# Mutating an antibody Fv against a bacterial DUF1232 domain-containing protein

Target sequence: MDSYKEYKEKSKIVEESFWGKLERVGSKITFAKDLKALFSYFRDPSIRWYRKTIIVAALIYFISPIDAIPDMAPLVGYLDDLGVITALLKYLGSEILPYYEK

Starting Fv sequence: VH: EVQLVESGGGLVQPGGSLRLSCAASGFTVSNRDMSWVRQAPGKGLEWVATIDSDDDSTYYLDSVKGRFTISRDSSKNTLYLQMNSLRAEDTAVYYCAPAVGSLFDYWGQGTLVTVSS VL: DIQMTQSPSSLSASVGDRVTITCKASQNIYFRLAWYQQKPGKAPKTLIYLASVLWTGVPSRFSGSGSGTDFTLTISSLQPEDFATYFCLQNFDPPPTFGQGTKVEIK

Structure prediction before any mutation:
């Protein structure tokens, strides 16, 4: 109950902010296509919300202003956005591949 | 089922031109990054060119810039490689390879280009 | 450009042997490495992506490991159909680059 409400709140932030953030860092990030694939996975209504919670968490870190502070590692357990995104892609494995299509 | 069929290869003299085609089925060519990868006889694989699915930007191996042009025709679901000013070192089997993330997930059968006097 | 160096260039092995092939990247590519199998006169076929994820239909005797700059492809029990050339690929940082290949031959 509380988890679903939290998911919905974070999902709204992601939907509103993702493209703006991606545009600001755009082609300068080597994982831009990976981020687009993860966003498409998040947007797929056939995927149940509880499977998307970790995707939403990762995208929040990408959108957040504090993602420009890479020294959050002691508190977050990740060194940078690229490390988090790569780990997530490995976790999803082949499940993410369809979402690389436009 | 994904299928990729390359054609247009052949024997050509140095300075000549060829246009390679890659007819695709099972996916939409304009929705994927599409690449040409070549392999000289008895040698390894070498990336040649890519057309980006998002903005149609094109990228080329340095040695083919200005001579080769990658393009696609969405109505025919076909990728092309126009090769001009061909040189002996361009002799290779040319593969059409869609890309997804860090992977060329499917490969065509290849078409042989031989550049020789 | 990121350079990919494979070892060994070739090896001879018998059916049933455990085979290990390595690929080293000149800079960090995280897990963004693919392995391909190519038989003479044929196009490459995908074996592994993201260093360790088996492609659909690939036998479980194939496995991949590694991260950063050092990667390994392992065939746990070599079969007659596994005699081929194996390539690694990075397509993390443009341009895409391949290892030079490792030819696995029958002993």
């Amino acid at each position: 109950m509380d988890s679903y409400k939290e998911y919905k709140e974070k999902s709204k932030i992601v939907e509103e902010s993702f493209w703006g953030k991606l545009e600001r860092v755009g082609s300068k990030i080597t994982f831009a296509k990976d981020l687009k694939a993860l966003f498409s996975y998040f947007r797929d209504p056939s995927i149940r919300w509880y499977r998307k919670t970790i995707i939403v968490a990762a995208l929040i870190y990408f959108i957040s202003p504090i993602d420009a502070i890479p020294d959050m590692a002691p508190l977050v357990g990740y060194l940078d956005d690229l490390g988090v995104i790569t780990a997530l892609l490995k976790y999803l494995g082949s499940e993410i591949l369809p979402y690389y299509e436009k | 089922e994904v299928q990729l069929v390359e054609s247009g290869g052949g024997l050509v003299q140095p300075g000549g031109s060829l246009r390679l085609s890659c007819a695709a089925s099972g996916f939409t060519v304009s929705n994927r990054d599409m690449s040409w990868v070549r392999q000289a006889p008895g040698k390894g694989l070498e990336w040649v060119a890519t057309i980006d699915s998002d903005d149609d930007s094109t990228y080329y191996l340095d040695s083919v810039k200005g001579r080769f042009t990658i393009s696609r025709d969405s109505s025919k679901n076909t990728l092309y490689l126009q090769m001009n000013s061909l040189r002996a070192e361009d002799t290779a089997v040319y593969y059409c390879a869609p890309a997804v993330g860090s992977l060329f997930d499917y490969w065509g059968q290849g078409t042989l280009v031989t550049v020789s006097s | 450009d990121i350079q990919m160096t494979q070892s060994p260039s070739s090896l001879s092995a018998s059916v049933g042997d455990r085979v290990t092939i390595t690929c080293k990247a000149s800079q960090n590519i995280y897990f963004r490495l693919a392995w391909y199998q190519q038989k003479p006169g044929k196009a490459p076929k995908t074996l592994i992506y993201l260093a360790s994820v088996l492609w659909t239909g690939v036998p479980s005797r194939f496995s991949g490991s590694g991260s950063g700059t050092d990667f390994t492809l392992t065939i746990s029990s070599l079969q007659p159909e596994d005699f081929a050339t194996y390539f690694c690929l990075q397509n993390f940082d443009p341009p895409p680059t391949f290892g030079q290949g490792t030819k696995v031959e029958i002993k």

The site on this DUF1232 domain-containing protein comprised a loop and helix from S27 to K36, a helical stretch from L82 to Y100, and the terminal E101 and K102. Initially, the heavy chain paired acidic residues with target K33 and K36 and held the terminus, while the light chain lay along the helical stretch and reached target D34.

Binder residues are labelled heavy or light and numbered sequentially along each chain; all other residues belong to the target. Every structure, and every gain, loss or tie, was computed rather than measured.

## Heavy V100I and light R32K

Heavy V100 packed against target L97 and Y100, and light R32 formed a salt bridge with D34. With both mutations adopted, the binder was predicted to bind more tightly. The new residues retained those contacts, and the lysine also rested on T86, suggesting a closer fit with the charge pair preserved. Both mutations were carried forward.

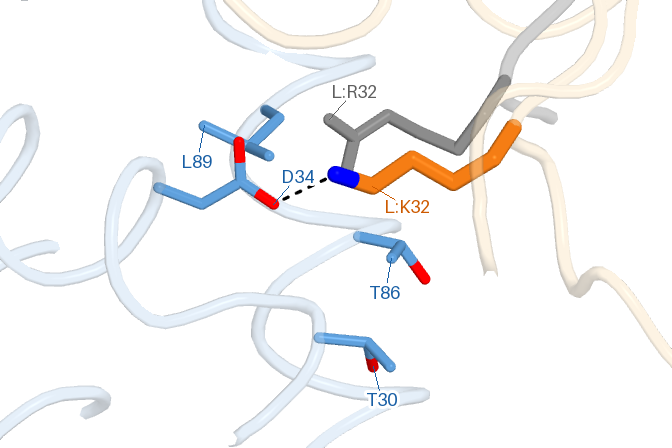
Light R32K beside target T30, D34, T86 and L89, with the old side chain gray, the new one orange and target residues blue. The close-ups each come from a single predicted structure, whose polar contacts are dashed; the text goes by what most predictions agree on, which may be fewer bonds.

## Heavy S102L and D105N, light V53L and P94I

Of these four positions, only light V53 had a steady contact, with target G93. Versus the best design so far, the candidate bound better in the model. Heavy L102 now packed on T30 and light I94 on I29, and neighbouring residues reached K28 and I29. Heavy N105 made no steady contact, and light L53 only grazed the target. Added nonpolar contact around the loop probably helped, though no mutation was isolated. All four were kept.

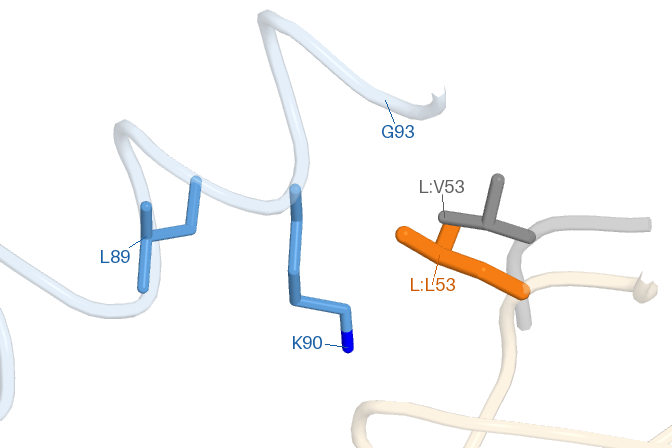
Light V53L near target L89, K90 and G93.

## Heavy I100V and light Y49I

Heavy I100 lay against target Y100, and the framework residue light Y49 against L97. With these mutations, the predicted interaction was severely undermined. The valine still met Y100, but light I49 scarcely reached L97, and the heavy chain lost its bonds to E101 and K102. Shortening both side chains may have unsettled this end of the interface. Neither mutation was kept.

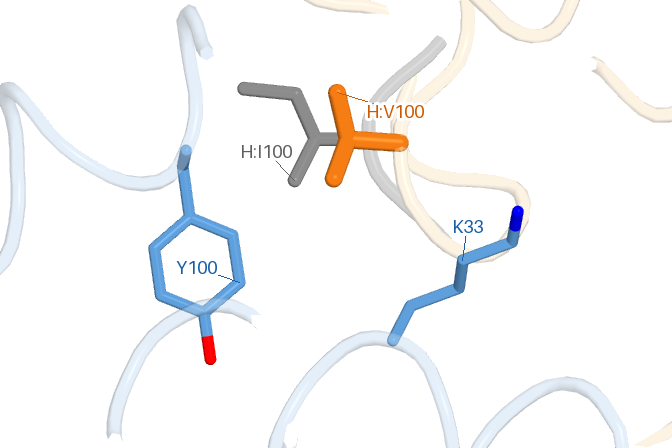
Heavy I100V near target K33 and Y100, with the old binder laid onto the new pose.

## Light F31G, F92Y and D93L

Light F31 packed on target T86 and K90. Light F92 touched K28 and L82 and hydrogen-bonded to T30 through its backbone, while light D93 paired with K28. Given these mutations, predicted binding rose.

Light Y92 nestled against target I29, F31 and L82 and added a backbone-to-backbone bond with T30, and light L93 covered I29. Light G31 gave up most of its contact, but light Y30 gained target F31 and light K32 bonded to T30. Burial of this hydrophobic patch plausibly outweighed the lost salt bridge. The three mutations passed together into the best design so far.

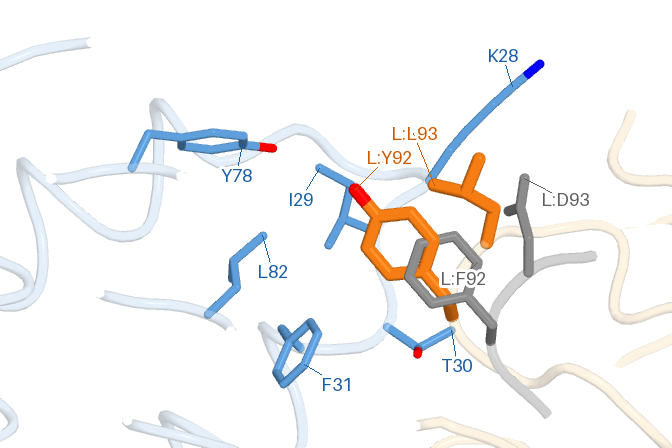
Light F92Y and D93L among target K28, I29, T30, F31, Y78 and L82.

## Light S52D, L53V and Y92L

Light S52 grazed target K90, light L53 packed on it, and light Y92 covered the hydrophobic patch. Once these mutations were introduced, the binder was expected to bind more loosely. Light D52 gained a salt bridge with K90, which the valine also touched, but light L92 lost I29 and L82. The charge pair apparently could not offset the reduced packing, and the candidate was dropped.

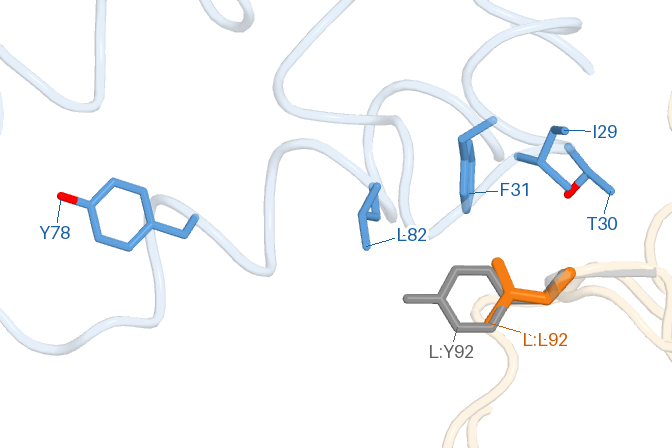
Light Y92L with target I29, T30, F31, Y78 and L82.

## Light K32D, L53S and Y92I

Light K32 engaged target T30, F31 and D34, light L53 met K90, and light Y92 occupied the patch. Against the best design so far, this candidate was predicted to bind far worse and was rejected. No reliable pose emerged, so its contacts were unknown. Placing a carboxylate opposite D34 would be expected to turn attraction into repulsion, although the other mutations may have contributed.

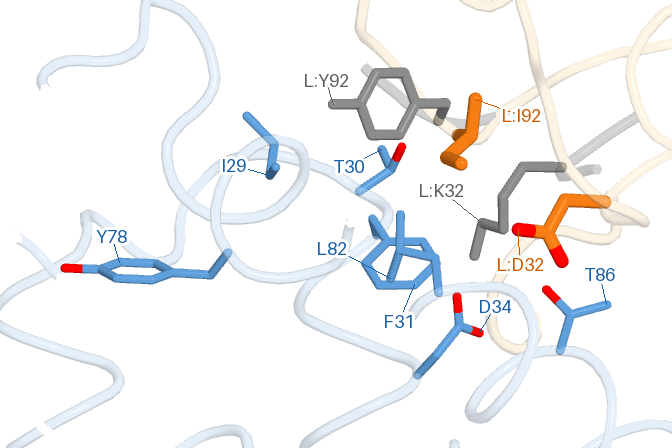
Light Y92I and K32D, with target I29, T30, F31, D34, Y78, L82 and T86.

## Light L53V and I94P

Light L53 touched target K90, while light I94 packed on K28 and shared a backbone hydrogen bond with it. Restoring the starting residues undermined the modelled interaction. The valine still reached K90, but the proline made no steady contact, and heavy L102 and light K32 lost T30. Proline lacks an amide hydrogen and restricts the backbone, which may have loosened the hold on the loop. Both reversions were discarded.

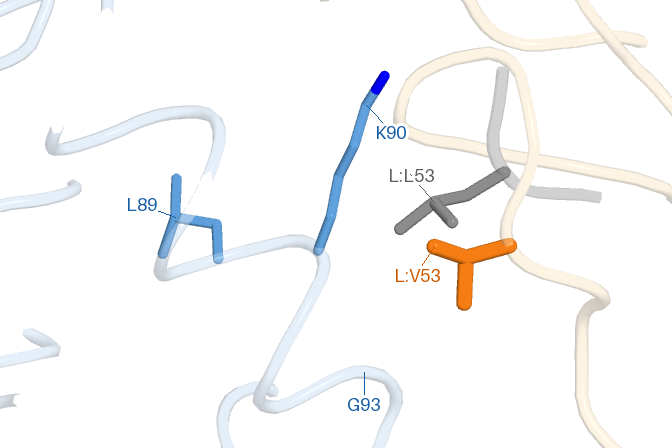
Light L53V beside target L89, K90 and G93.

## Heavy I100P, light K32R, S52D and Y92L

Heavy I100 contacted target Y100, light S52 brushed K90, and light K32 and Y92 both held T30 and F31. Given the four mutations, computed binding dropped. The proline kept Y100, the arginine paired with D34 and bonded to T86, and the aspartate paired with K90. However, light Y30 and light positions 32 and 92 all lost target F31, a likely cost. The candidate was set aside.

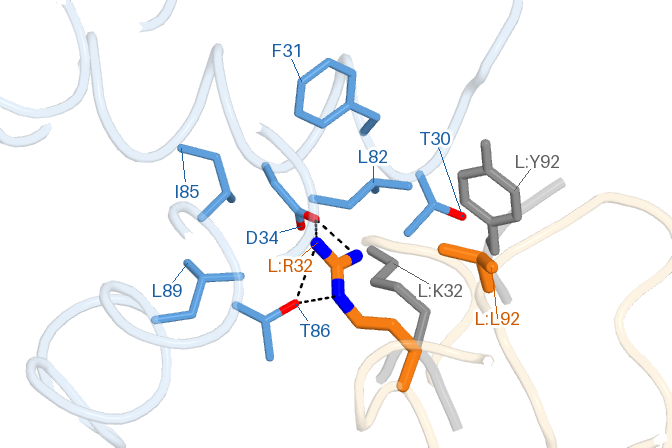
Light Y92L and K32R among target T30, F31, D34, L82, I85, T86 and L89.

## Heavy D52T and S53D, light N91F and Y92W

Heavy D52 paired with target K33, which heavy S53 only skimmed; light N91 and Y92 bonded to T30 through their backbones. With this set in place, the binder was predicted to bind more loosely. The salt bridge passed to heavy D53, and light F91 kept its bond. Light W92 retained F31 and L82 but lost I29 and its bonds to T30, suggesting that the larger rings fitted poorly. None of the mutations was retained.

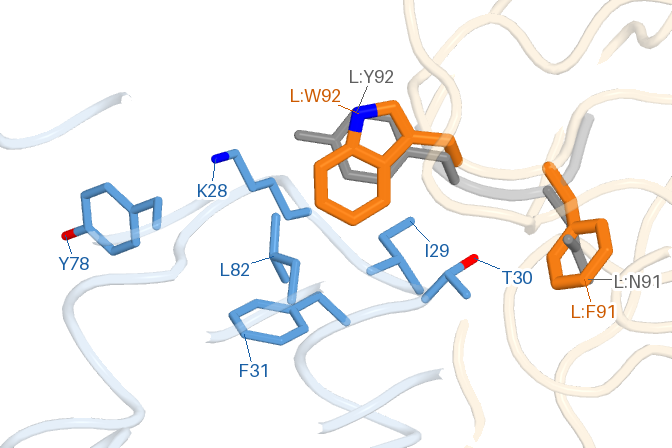
Light Y92W and N91F with target K28, I29, T30, F31, Y78 and L82.

## Light L53Y and L93G

Light L53 rested on target K90 and light L93 on I29. Versus the best design so far, the candidate bound far worse in the model. The tyrosine lay on G93 instead, the glycine made no steady contact, and several contacts with T30 vanished. Glycine removes a side chain and adds flexibility, so it may have destabilized light CDR3, but the tyrosine could share responsibility. Both were rejected.

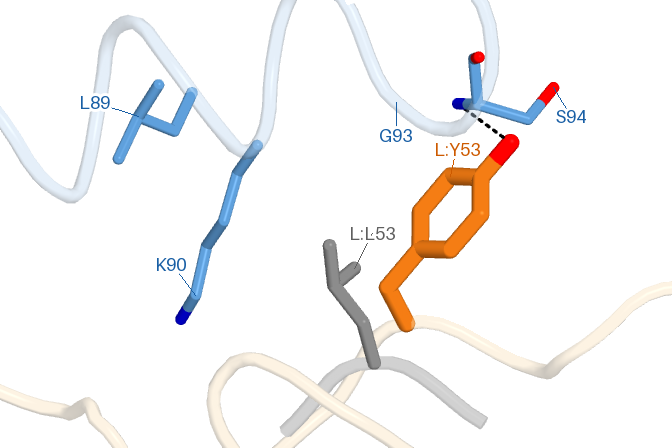
Light L53Y near target L89, K90, G93 and S94.

## Heavy D52L and L102F, light K32E and L53Y

Heavy D52 and light K32 formed salt bridges with target K33 and D34, respectively; heavy L102 packed on T30 and light L53 on K90. These mutations greatly undermined the predicted interaction and were abandoned. The complex could not be modelled with confidence. Removing one charge partner and reversing another offered a plausible, untested explanation.

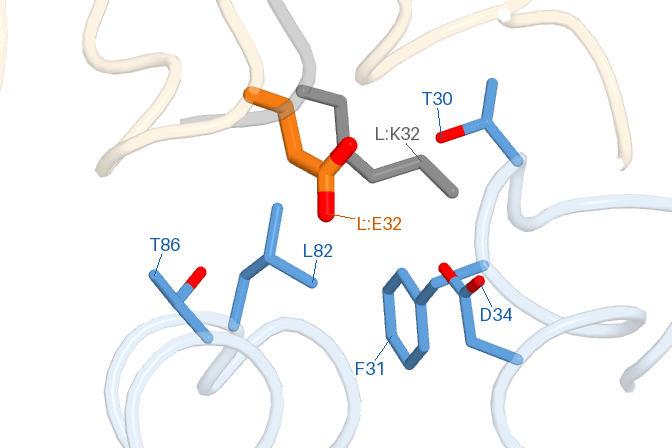
Light K32E, with target T30, F31, D34, L82 and T86.

## Heavy I100P, light L53V, Y92L and L93I

Heavy I100 met target Y100, light L53 met K90, and light Y92 and L93 shared I29. Given these replacements, expected binding fell. The proline and valine kept their partners, and light I93 touched K28 and I29. Light L92 preserved the bonds to T30 but no longer packed on the patch, suggesting that backbone bonding could not substitute for the ring. The candidate was not kept.

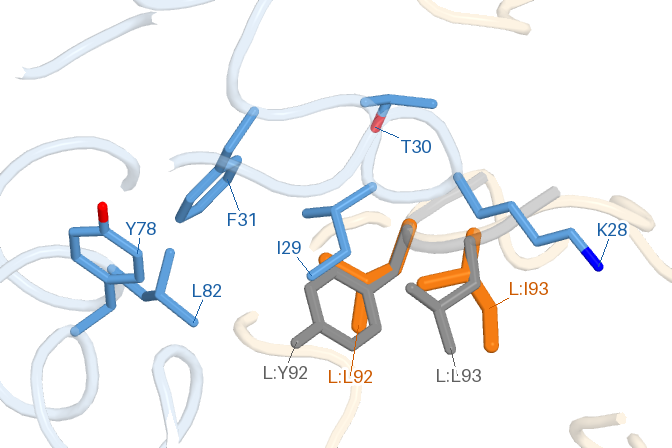
Light Y92L and L93I among target K28, I29, T30, F31, Y78 and L82.

## Light Y30R, G31S and Y49H

Light Y30 packed on target F31 and L82 and bonded to T86; light G31 grazed T86, and light Y49 grazed G93, S94 and L97. Once mutated, the binder was predicted to bind much more loosely. The arginine paired with D80 and the serine bonded to K90, but the arginine missed target F31 and the histidine had no steady contact. New polar bonds seemingly could not replace the tyrosines, and the mutations were dropped.

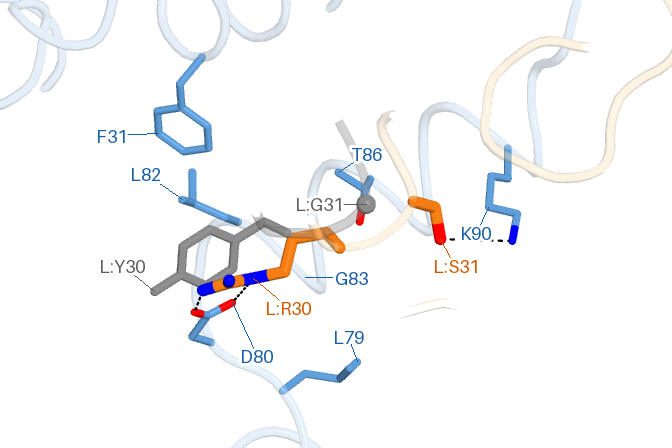
Light Y30R and G31S with target F31, L79, D80, L82, G83, T86 and K90.

## Heavy S53D and I100L

Heavy S53 lightly touched target K33 and K102, and heavy I100 packed on Y100. The candidate was computed to bind about as well as the best design so far, which it did not replace. The leucine preserved the packing, and the aspartate formed a salt bridge with K33. That lysine already had acidic partners, so another may have added little.

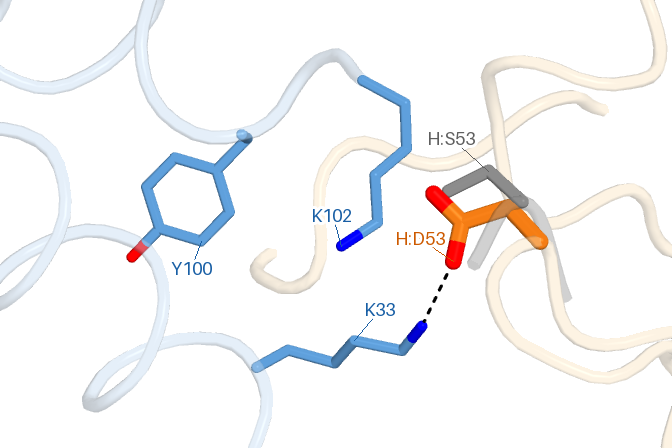
Heavy S53D near target K33, Y100 and K102.

## Heavy D54Q, light Y30I and K32N

Heavy D54 paired with target K33 and K36, light K32 paired with D34, and light Y30 lay on F31 and L82. With these mutations, the modelled interaction was sharply weakened. The neutral amides barely reached their former partners, light I30 missed target F31, and light Y92 lost I29 and F31. Charge pairing and packing probably suffered together. The candidate was discarded.

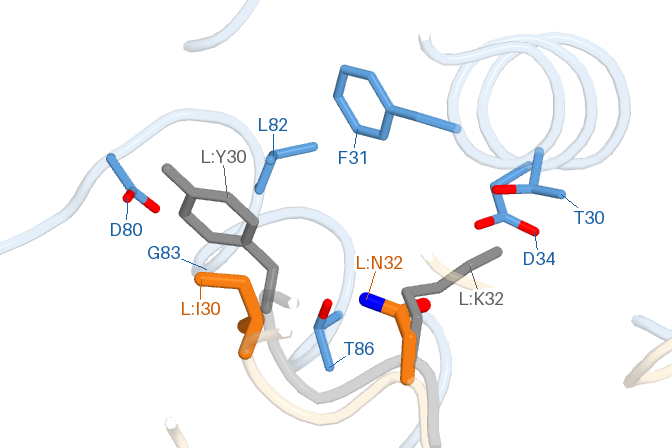
Light Y30I and K32N among target T30, F31, D34, D80, L82, G83 and T86.

## Light Y49R, S52D and L93V

Light Y49 and S52 skimmed the target between K90 and L97, and light L93 packed on I29. Given these mutations, predicted binding stayed roughly level. The arginine bonded to the G93 backbone and packed on L97, the aspartate paired with K90, and the valine kept I29. Arginine's length may have let it stand in for tyrosine. The best design so far was unchanged.

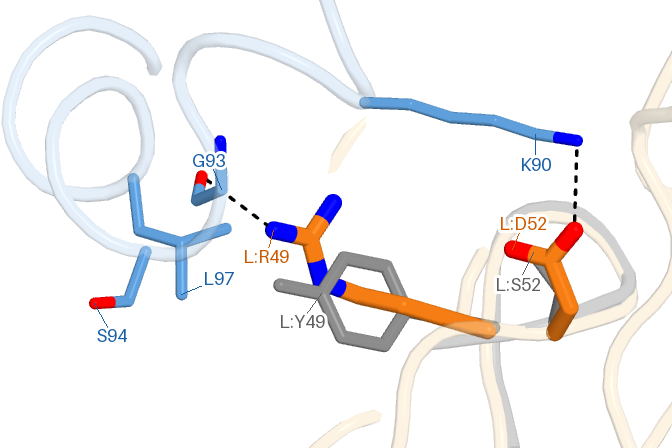
Light Y49R and S52D beside target K90, G93, S94 and L97.

## Light G31R and Y49L

Light G31 sat close to target T86, and light Y49 brushed G93, S94 and L97. With both replaced, the binder was expected to bind far more loosely, and the candidate was rejected. No dependable pose was available to explain this. Arginine may have been repelled by K90, or leucine may have been too short to reach the helix.

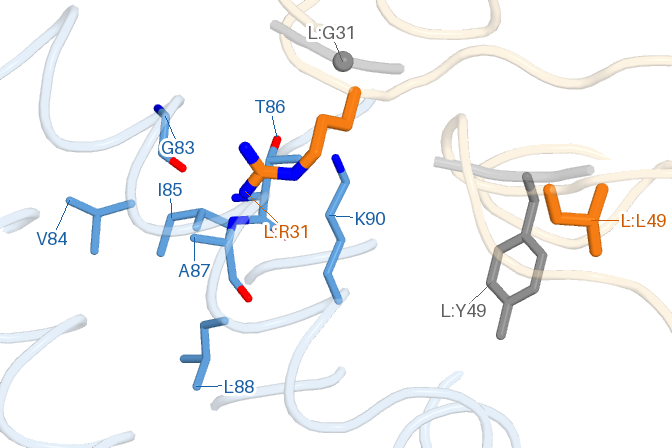
Light G31R and Y49L, with the variant laid onto the earlier design's pose, and target G83 to L88 and K90 drawn.

## The final design and what the target favored

The best design overall was the fourth candidate, combining heavy V100I, S102L and D105N with light F31G, R32K, V53L, F92Y, D93L and P94I. It was predicted to bind far better than the start, with moderate confidence in its interface.

Final sequence: VH: EVQLVESGGGLVQPGGSLRLSCAASGFTVSNRDMSWVRQAPGKGLEWVATIDSDDDSTYYLDSVKGRFTISRDSSKNTLYLQMNSLRAEDTAVYYCAPAIGLLFNYWGQGTLVTVSS VL: DIQMTQSPSSLSASVGDRVTITCKASQNIYGKLAWYQQKPGKAPKTLIYLASLLWTGVPSRFSGSGSGTDFTLTISSLQPEDFATYFCLQNYLIPPTFGQGTKVEIK

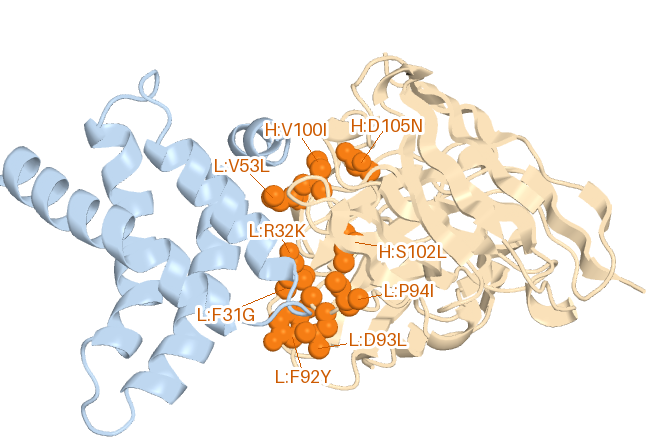
The final complex, with the target pale blue, the binder pale orange and side chains differing from the start as orange spheres.

Because mutations were always tested together, individual preferences remained inferences. The predictions favored tyrosines at light 30 and 92 over the target patch of I29, F31 and L82, and aliphatic residues at light 93, light 94 and heavy 102 beside K28 to T30. They favored lysine at light 32 opposite D34, and aspartates at heavy 33, 52 and 54 opposite K33 and K36. Along the helical stretch, they favored leucine at light 53, tyrosine or arginine at light 49, and isoleucine or leucine at heavy 100, with heavy N31 and R32 holding the terminus.

The predictions argued against acidic or neutral residues at light 32, shorter side chains at light 49, replacing either tyrosine on the patch, glycine at light 93 and proline at light 94. Extra salt bridges to K33, D80 or K90 never accompanied a predicted gain.